The starting design is an 85-residue minibinder that lays one face of a β-sheet against its target, NADPH-dependent 7-cyano-7-deazaguanine reductase.

Target sequence: MSVTDVSGLSQLGTKVDTPESPEKAVLEKVPNGNAGTDYVVRFTAPEFTSLCPMTGQPDFAHIVIDYIPGDFLVESKSLKLFLQSFRNHGAFHEDCSVYIAKRLVELLQPKWLRIGAYWYPRGGIPIDVFWQTGAAPEGVWLPDQGVAPYRGRG

Starting design: QVFRFKLDPKGTPVSAYEDGVVVYVWKMNGKYHVFIVDQDTQRHAEYTLDDSSNYEEVFIIIDKKRGIVIVILKKGDREFTRTFN

Backbone model:
Amino acid sequence: MSVTDVSGLSQLGTKVDTPESPEKAVLEKVPNGNAGTDYVVRFTAPEFTSLCPMTGQPDFAHIVIDYIPGDFLVESKSLKLFLQSFRNHGAFHEDCSVYIAKRLVELLQPKWLRIGAYWYPRGGIPIDVFWQTGAAPEGVWLPDQGVAPYRGRG
Amino acid sequence: QVFRFKLDPKGTPVSAYEDGVVVYVWKMNGKYHVFIVDQDTQRHAEYTLDDSSNYEEVFIIIDKKRGIVIVILKKGDREFTRTFN
């Protein structure tokens, strides 16, 4: 049974805890093996969480990021940990959303990138934040981000 | 599917996602809160739970087929359960 089953996971286990803050998070990149082809990569983070800087209450968002890679792709586990690092980070919706996008641009230097951050209204006004690196791309298929409009509790 | 999380003393939110439904659970000012979002419709609701005991674990069950969410808070033998539609 089972003592042996645990040993390999615990001994040199470098399970990475969520970074304390976005500034401490390490985003990683991998080479794009299809750099000669323009295509869109989409990330969806449906359970994003940060803190309201004024009240300390959590804020929740659905985040969609689209990019056309240059030489690099973002490594998905590092992206997950980066996004999780905002759970204890106080920032206005606008600042948080733009920061995420700019960190990815800095890392990846993509041909094009956009973020759609759809913040859930917790007793307030729904706020969406949209940012992109430049003019909308031509010659690629860029799907709608597919986020339904808010209807409340209806 | 059953999602299980440890709850930290700061009340940091935990979340579960399945079939377009997101469930957040956190503690603030002595009370547990649950926020549920249906991503397909953007319908959402927030609830404050009646029990103010300190719990160490939460189990979240999302059953989209039946249209329910179950949140179970546990500490040792102590348990609080609430079902949402």

The binder's Pro13, Tyr24, Trp26 and Phe35 gather around the target's Phe60. To one side, the binder's Ser15, Tyr17 and Val22 meet the target's Glu47. Elsewhere, the binder's Gln39 hydrogen-bonds to the target's His62 and Tyr120, and the binder's Glu46 forms a salt bridge with the target's Arg122. Every structure and change in binding here comes from a model's assessment of the interface, not from measurement.

## Candidate 1

The binder's Tyr17 rests on the target's Pro46 and Glu47, Tyr24 hydrogen-bonds to the target backbone at Glu47 and Phe48, and binder Thr48 makes no lasting contact. What consequence do Y17E, Y24F and T48I have for binding?

Essentially none is predicted, so the starting design stays. Phe24 gives up those hydrogen bonds but adds contact with the target's Tyr120, perhaps an even trade.

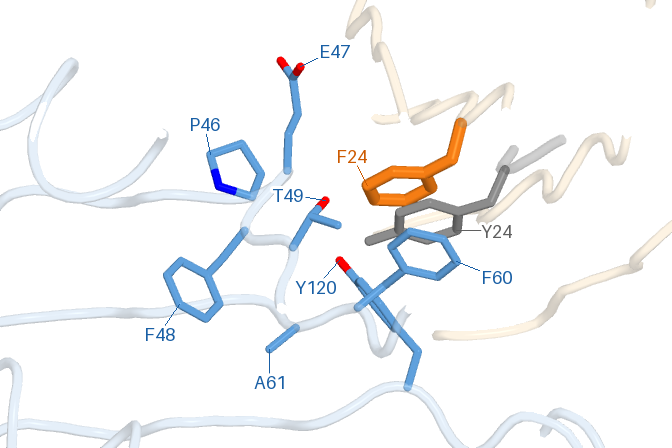
Y24F near target Glu47, Phe48, Phe60 and Tyr120, with the old side chain gray, the new one orange and target residues blue. Throughout, dashed lines are the polar contacts of just the one model drawn; the text goes by what most predictions agree on, which may be fewer bonds.

## Candidate 2

The binder's Ser15 hydrogen-bonds to the target's Glu47, which neighbouring Ala16 only grazes. Do S15D and A16K do anything to binding at all?

Yes, they are predicted to weaken it, and neither is kept. No reliable pose emerges. Aspartate would replace a hydrogen-bond donor with a negative charge beside Glu47, so repulsion is plausible, although the lysine may contribute.

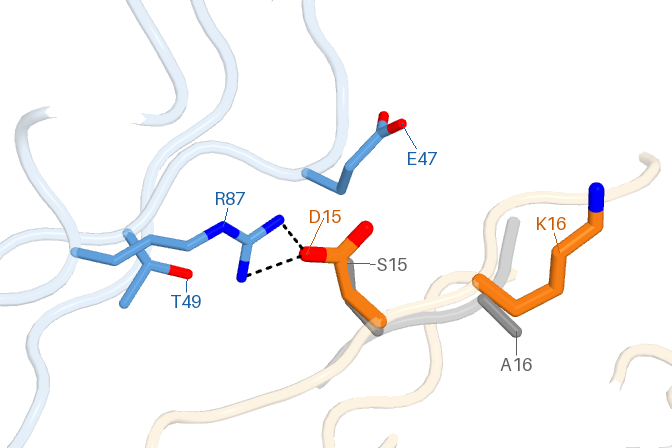
S15D and A16K with target Glu47, Thr49 and Arg87.

## Candidate 3

The binder's Val14 brushes target Arg87, its Tyr17 lies against target Pro46 and Glu47, and its Trp26 covers target Pro58, Phe60 and Arg122. Do V14Y, Y17W and W26D damage binding?

They do; predicted binding suffers greatly, and the candidate is discarded. Its placement is uncertain, but exchanging a broad ring for a small acid over a largely hydrophobic patch is the likeliest of the three causes.

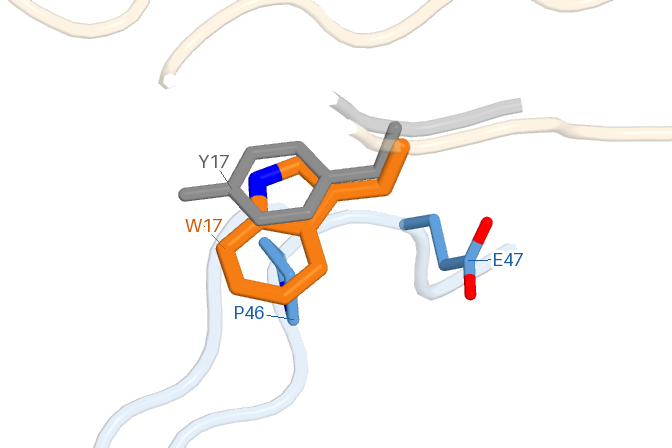
Y17W beside target Pro46 and Glu47.

## Candidate 4

T12K changes a binder loop residue that skims the target's Arg87 and Asn88, while F35V replaces a ring lying against the target's Phe60, Tyr120 and Arg122. Would dropping this pair mean missing a better binder?

No, it can go; predicted binding declines. Without a dependable pose, we can only suspect that valine is too short to fill the ring's place.

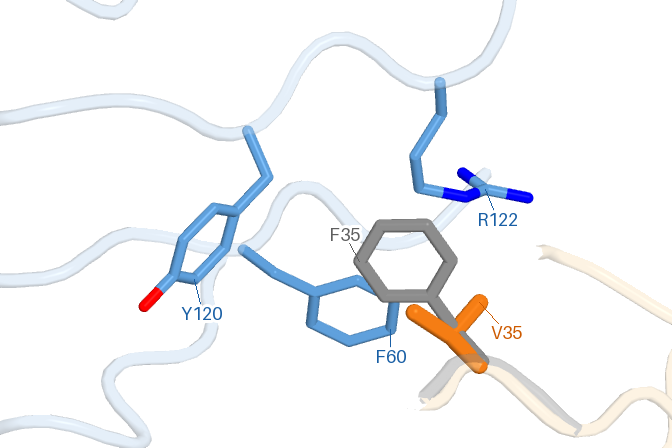
F35V laid onto the earlier design's pose, with target Phe60, Tyr120 and Arg122.

## Candidate 5

The binder's Pro13 nestles against target Thr49, Pro58 and Phe60, its Tyr24 spans target Glu47 and Phe60, and its Asp40 just reaches target Ala148. What's the verdict on P13D, Y24V and D40E?

Very unfavourable, with much weaker predicted binding, so the starting design stands. The complex cannot be modelled with confidence. Losing two rings around the target's Phe60 probably matters more than lengthening a peripheral acid.

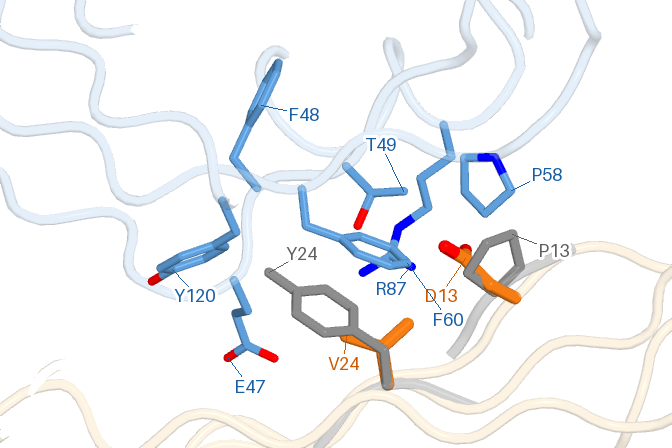
P13D and Y24V laid onto the earlier design's pose, with target Glu47, Thr49, Pro58 and Phe60.

## Candidate 6

V14F enlarges a binder residue that hardly reaches the target's Arg87, and E46L replaces the acid paired with the target's Arg122. This candidate and the best design so far bind about equally: true or false?

False; it is predicted to bind worse and is set aside. Phe14 finds no stable partner, Leu46 only brushes Arg122, and the binder's Trp26 loses that arginine too. The salt bridge may help hold Arg122 against the binder's rings.

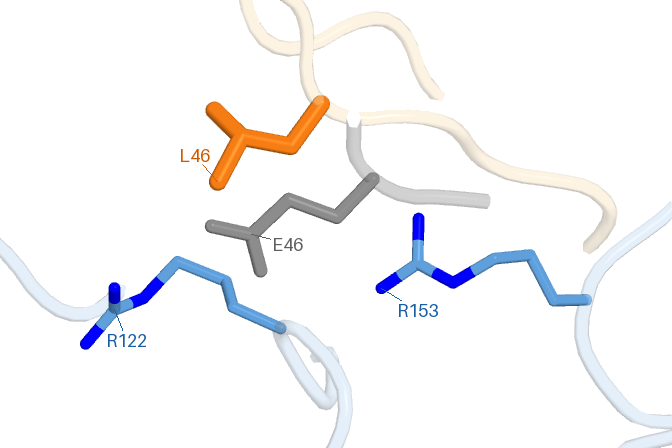
E46L with target Arg122 and Arg153.

## Candidate 7

Y24F again removes the hydroxyl bonded to the target backbone, now alongside R43T, which replaces a binder arginine hydrogen-bonded to the target's Gly154. What does this pair do to binding?

Predicted binding becomes stronger, making this the best design so far. Phe24 touches the target's Glu47, Phe60 and Tyr120, while Thr43 has no regular partner. The binder's Ala16 gains a backbone hydrogen bond to Glu47, and its Gln39 loses one to target Pro46. Since Y24F also appears in the neutral first candidate, its companions seem to matter, and neither mutation earns sole credit.

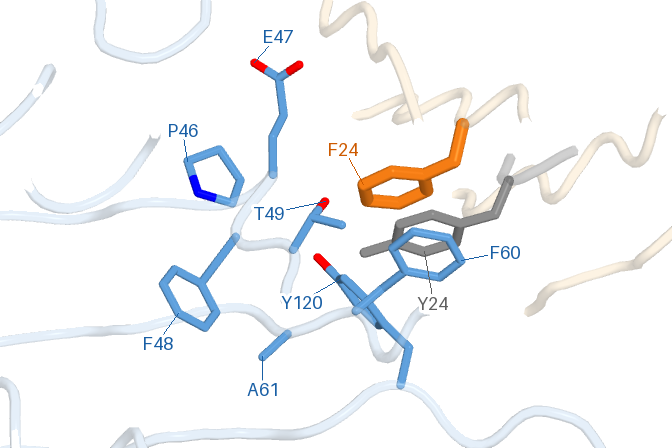
Y24F among target Glu47, Phe48, Phe60 and Tyr120.

## Candidate 8

In this new background, the binder's His44 touches target Tyr150 and hydrogen-bonds to the backbone of target Pro121, while binder Glu18 makes no lasting contact. Do E18K and H44M affect binding at all?

Yes, they strengthen it in the prediction, and both are carried forward. Met44 lies against the target's Tyr120, Pro121 and Tyr150, Lys18 remains uninvolved, and the binder's Ala16 loses its new bond. A flexible, nonpolar side chain plausibly suits this cluster of rings, though an effect of the charge reversal cannot be excluded.

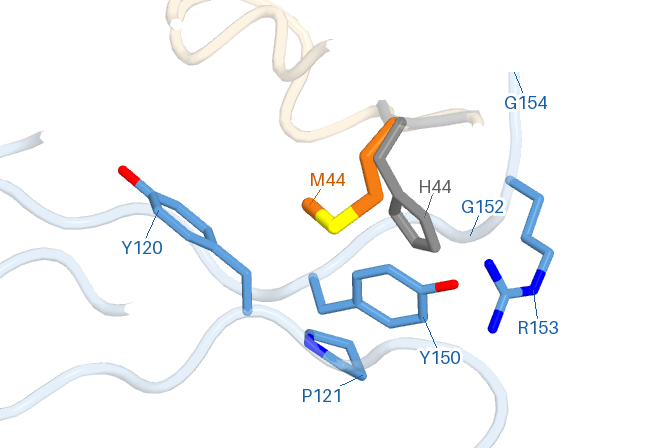
H44M with target Tyr120, Pro121 and Tyr150.

## Candidate 9

The binder's Phe5, Val25 and Thr83 sit on separate strands, none in sustained contact with the target. Do F5H, V25I and T83I harm binding?

They don't; predicted binding improves, and all three join the best design so far. The new side chains also stay off the target, although the binder's Ala16 regains its backbone bond to target Glu47. The sheet may settle differently, but the contacts offer no clear explanation.

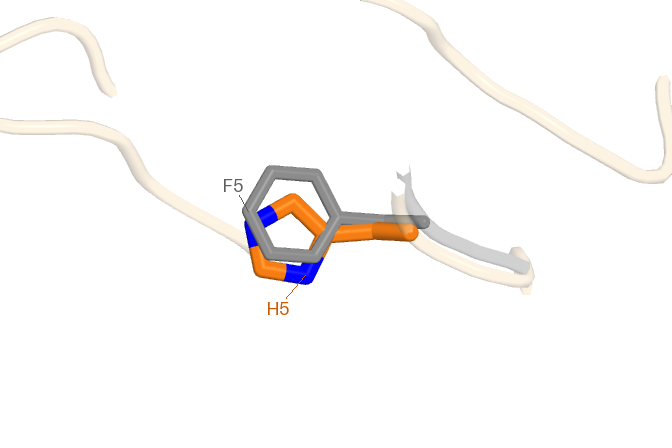
F5H, with no target residue close enough to be drawn.

## Candidate 10

F35L replaces the binder ring that meets the target's Phe60, Tyr120 and Arg122, and Y47I changes a binder strand residue outside the interface. If we pass over this pair, do we miss a better binder?

No; computed binding declines, so we leave it. Leu35 still reaches Phe60 and Arg122 but loses Tyr120, and gains elsewhere do not compensate. Hydrophobicity alone seems insufficient here, though Y47I may share the blame.

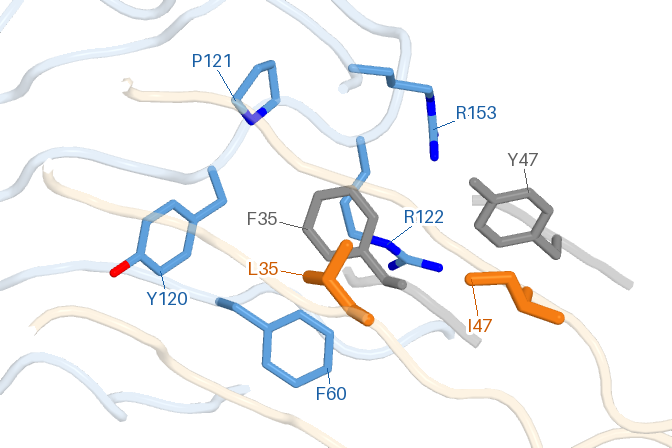
F35L and Y47I with target Phe60, Tyr120 and Arg122.

## Candidate 11

The binder's Thr12 now leans on the target's Arg87, while binder Thr43 has no steady partner. How should we judge T12Y and T43N?

As neutral: predicted binding is about unchanged, and neither is adopted. Tyr12 lies against the target's Leu51 and Asn88 instead, and Asn43 stays free. This edge loop may simply exchange one modest contact for another.

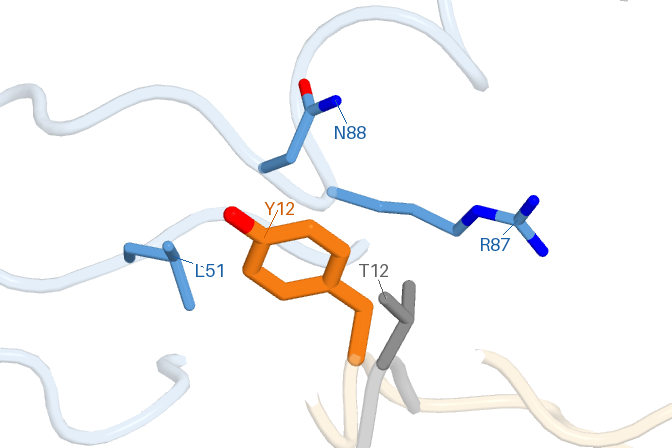
T12Y near target Leu51, Arg87 and Asn88.

## Candidate 12

The binder's Pro13 fits against target Thr49 and Pro58, with a backbone bond to target Arg87. Its Phe24 meets target Glu47, Phe60 and Tyr120, and its Glu46 pairs with target Arg122. P13W, F24K and E46D leave binding about equal: true or false?

False; modelled binding is far worse, and the candidate is rejected. Asp46 keeps the salt bridge, Trp13 hydrogen-bonds to target Asn88, and Lys24 bonds to target Glu47 and Thr49 but loses Tyr120. These bonds probably cannot repay the cost of removing proline and putting a charge against Phe60.

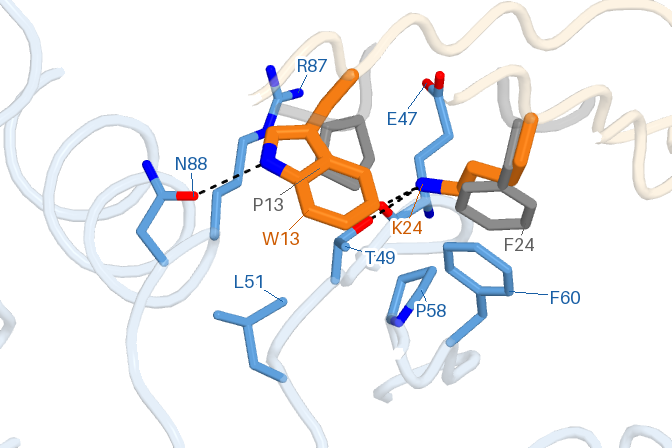
F24K and P13W with target Glu47, Thr49, Pro58, Phe60 and Asn88.

## Candidate 13

The binder's Val37 touches target Tyr120, its Gln39 hydrogen-bonds to target His62 and Tyr120, and its terminal Asn85 is uninvolved. What follows for binding from V37Y, Q39W and N85Y?

It is predicted to become weaker, so none is retained. Tyr37 and Trp39 both reach Tyr120, but the His62 bond disappears, and the binder's Met44 loses its contact with Tyr120. The larger rings may crowd an already well-filled region.

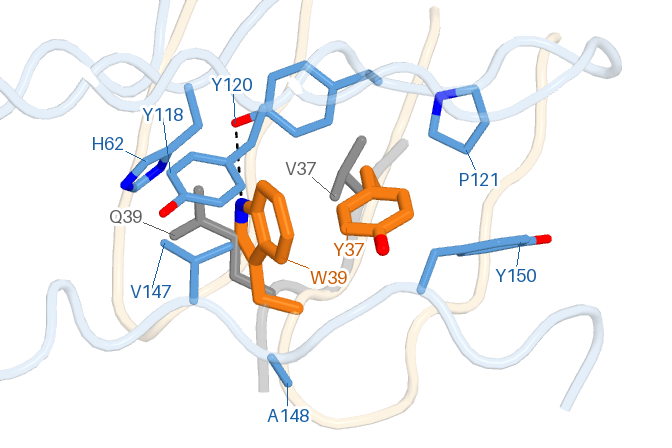
Q39W and V37Y with target His62, Tyr120 and Val147.

## Candidate 14

F35E puts an acid where the binder's ring meets target Phe60, Tyr120 and Arg122, while Y47F trims a binder residue with no regular contact. Do they make any difference to binding?

Yes, they weaken predicted binding greatly, and both are left behind. Glu35 forms a salt bridge with Arg122 and still touches Phe60, but loses Tyr120. Stripping water from a charge is costly, and here probably outweighs the new pairing.

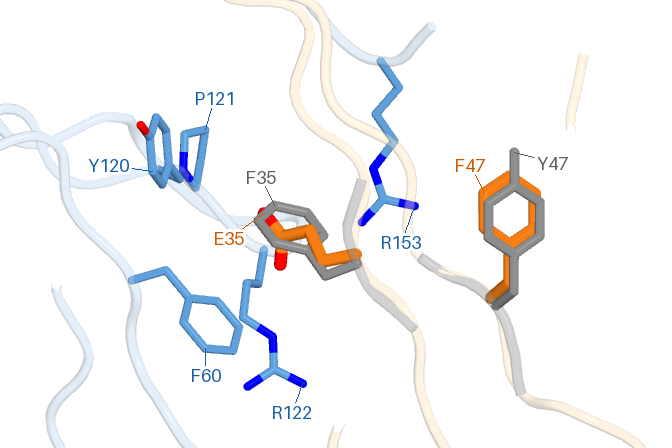
F35E and Y47F with target Phe60, Tyr120 and Arg122.

## Candidate 15

P13W again replaces the binder proline that meets target Thr49, Pro58 and Arg87, this time with T43H at a position lacking steady contact. Does the combination hurt binding?

It does; predicted binding suffers, and the best design so far holds. The pose shifts, with Trp13 on target Leu51 and Pro58, and His43 on target Arg153. The Thr49 contact and the backbone bond to Arg87 are gone, suggesting that tryptophan cannot fit proline's seat.

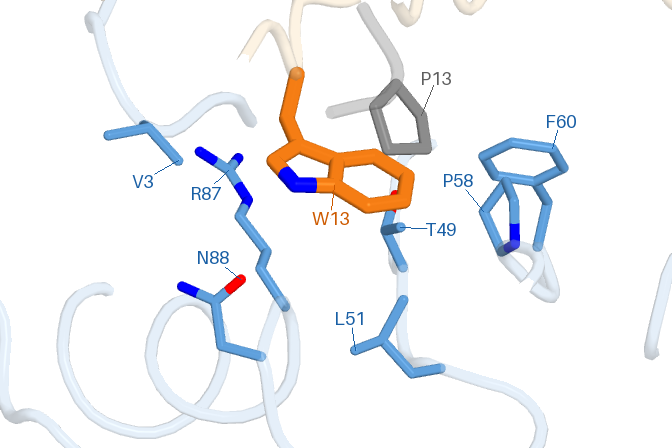
P13W with target Thr49, Leu51, Pro58 and Arg87.

## Candidate 16

F35N swaps the binder ring against target Phe60, Tyr120 and Arg122 for a small amide, and T43S shrinks the unengaged threonine. Would discarding them cost us a better binder?

No, discard them; predicted binding falls steeply. Asn35 scarcely reaches Phe60 and Arg122, while Ser43 picks up target Arg153. Every candidate that replaces Phe35 fares worse, which suggests that this site needs a large, flat, nonpolar surface.

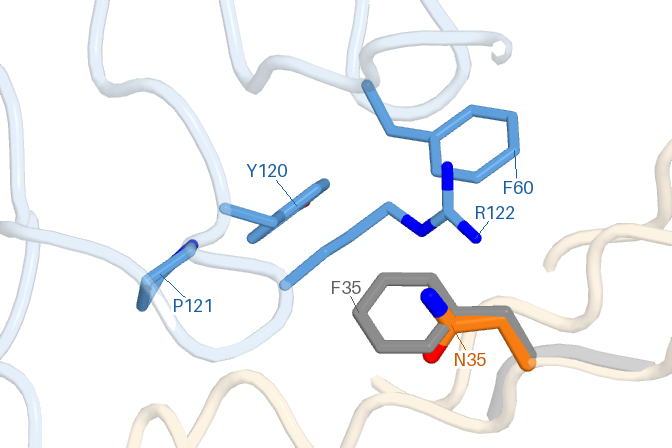
F35N with target Phe60, Tyr120, Pro121 and Arg122.

## Candidate 17

The binder's Thr12 rests on target Arg87, its Gln39 bonds to target His62 and Tyr120, and its Glu46 pairs with target Arg122. What's the verdict on T12N, Q39E and E46L?

Strongly unfavourable, with far weaker computed binding, so nothing carries forward. Asn12 hydrogen-bonds to target Asn88 and Glu39 preserves glutamine's bonds, but Leu46 loses the arginine. The missing salt bridge is again a suspect, perhaps compounded by partly burying a charge at position 39.

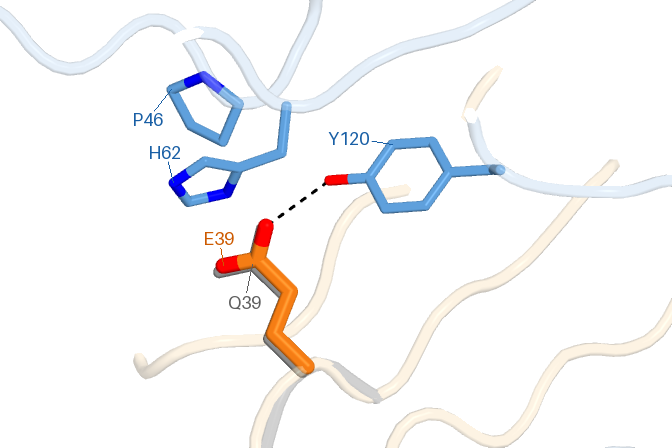
Q39E with target Pro46, His62 and Tyr120.

## Candidate 18

P13L replaces the binder proline seated on target Thr49 and Pro58, and V22T adds polarity where the binder meets target Pro46 and Glu47. This candidate roughly matches the best design so far: true or false?

False; it is predicted to bind far worse and is not kept. Leu13 touches the target's Thr49, Pro58, Phe60 and Arg87, yet lacks the backbone bond to Arg87, and Thr22 loses Pro46. Proline's shaping of the loop may matter more than extra contact, although V22T could also be costly.

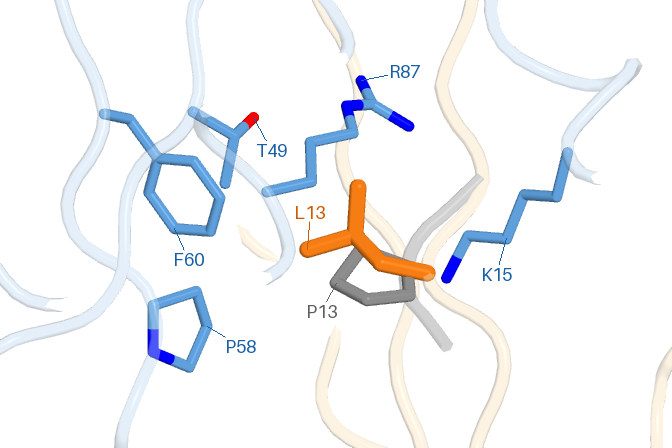
P13L, with the old binder laid onto the new pose, near target Thr49, Pro58, Phe60 and Arg87.

## What the target wants

The best design overall is candidate 9, which carries F5H, E18K, Y24F, V25I, R43T, H44M and T83I. Its interface is confidently modelled, and its predicted binding is far better than the starting design's.

Final design: QVFRHKLDPKGTPVSAYKDGVVVFIWKMNGKYHVFIVDQDTQTMAEYTLDDSSNYEEVFIIIDKKRGIVIVILKKGDREFTRIFN

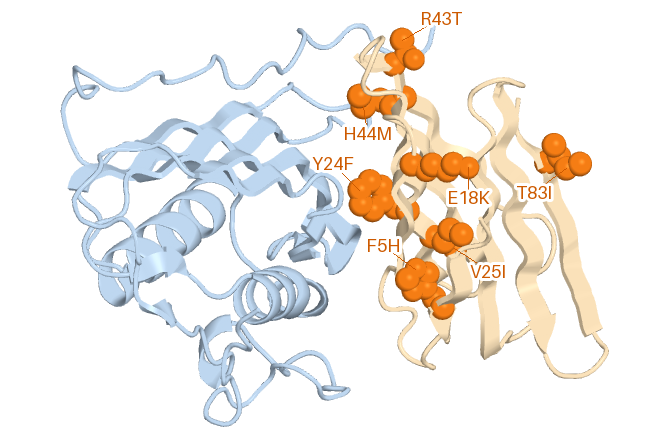
The whole final complex, with the target pale blue, the binder pale orange and side chains that differ from the start as orange spheres.

So what should a binder offer? Because the mutations come in groups, each preference is an inference. The predictions favor an aromatic centre, with binder Phe24, Trp26 and Phe35 covering the target's Phe60 and its surroundings; tyrosine also appears workable at 24. They favor proline at binder position 13, with its backbone bonded to target Arg87, and a flexible, nonpolar methionine at 44 against target Tyr120, Pro121 and Tyr150.

Around that centre, they favor matched polar partners: binder Ser15 for target Glu47, neutral binder Gln39 for target His62 and Tyr120, and an acid at binder position 46 for target Arg122. Compact valines at binder positions 22 and 37 complete the surface, while 12 and 43 seem more tolerant.

The predictions disfavor charges or much smaller side chains in the aromatic centre, an acid facing the target's Glu47, bulky rings at binder positions 37 and 39 together, and loss of the proline or the salt bridge, even when the replacement makes new contacts.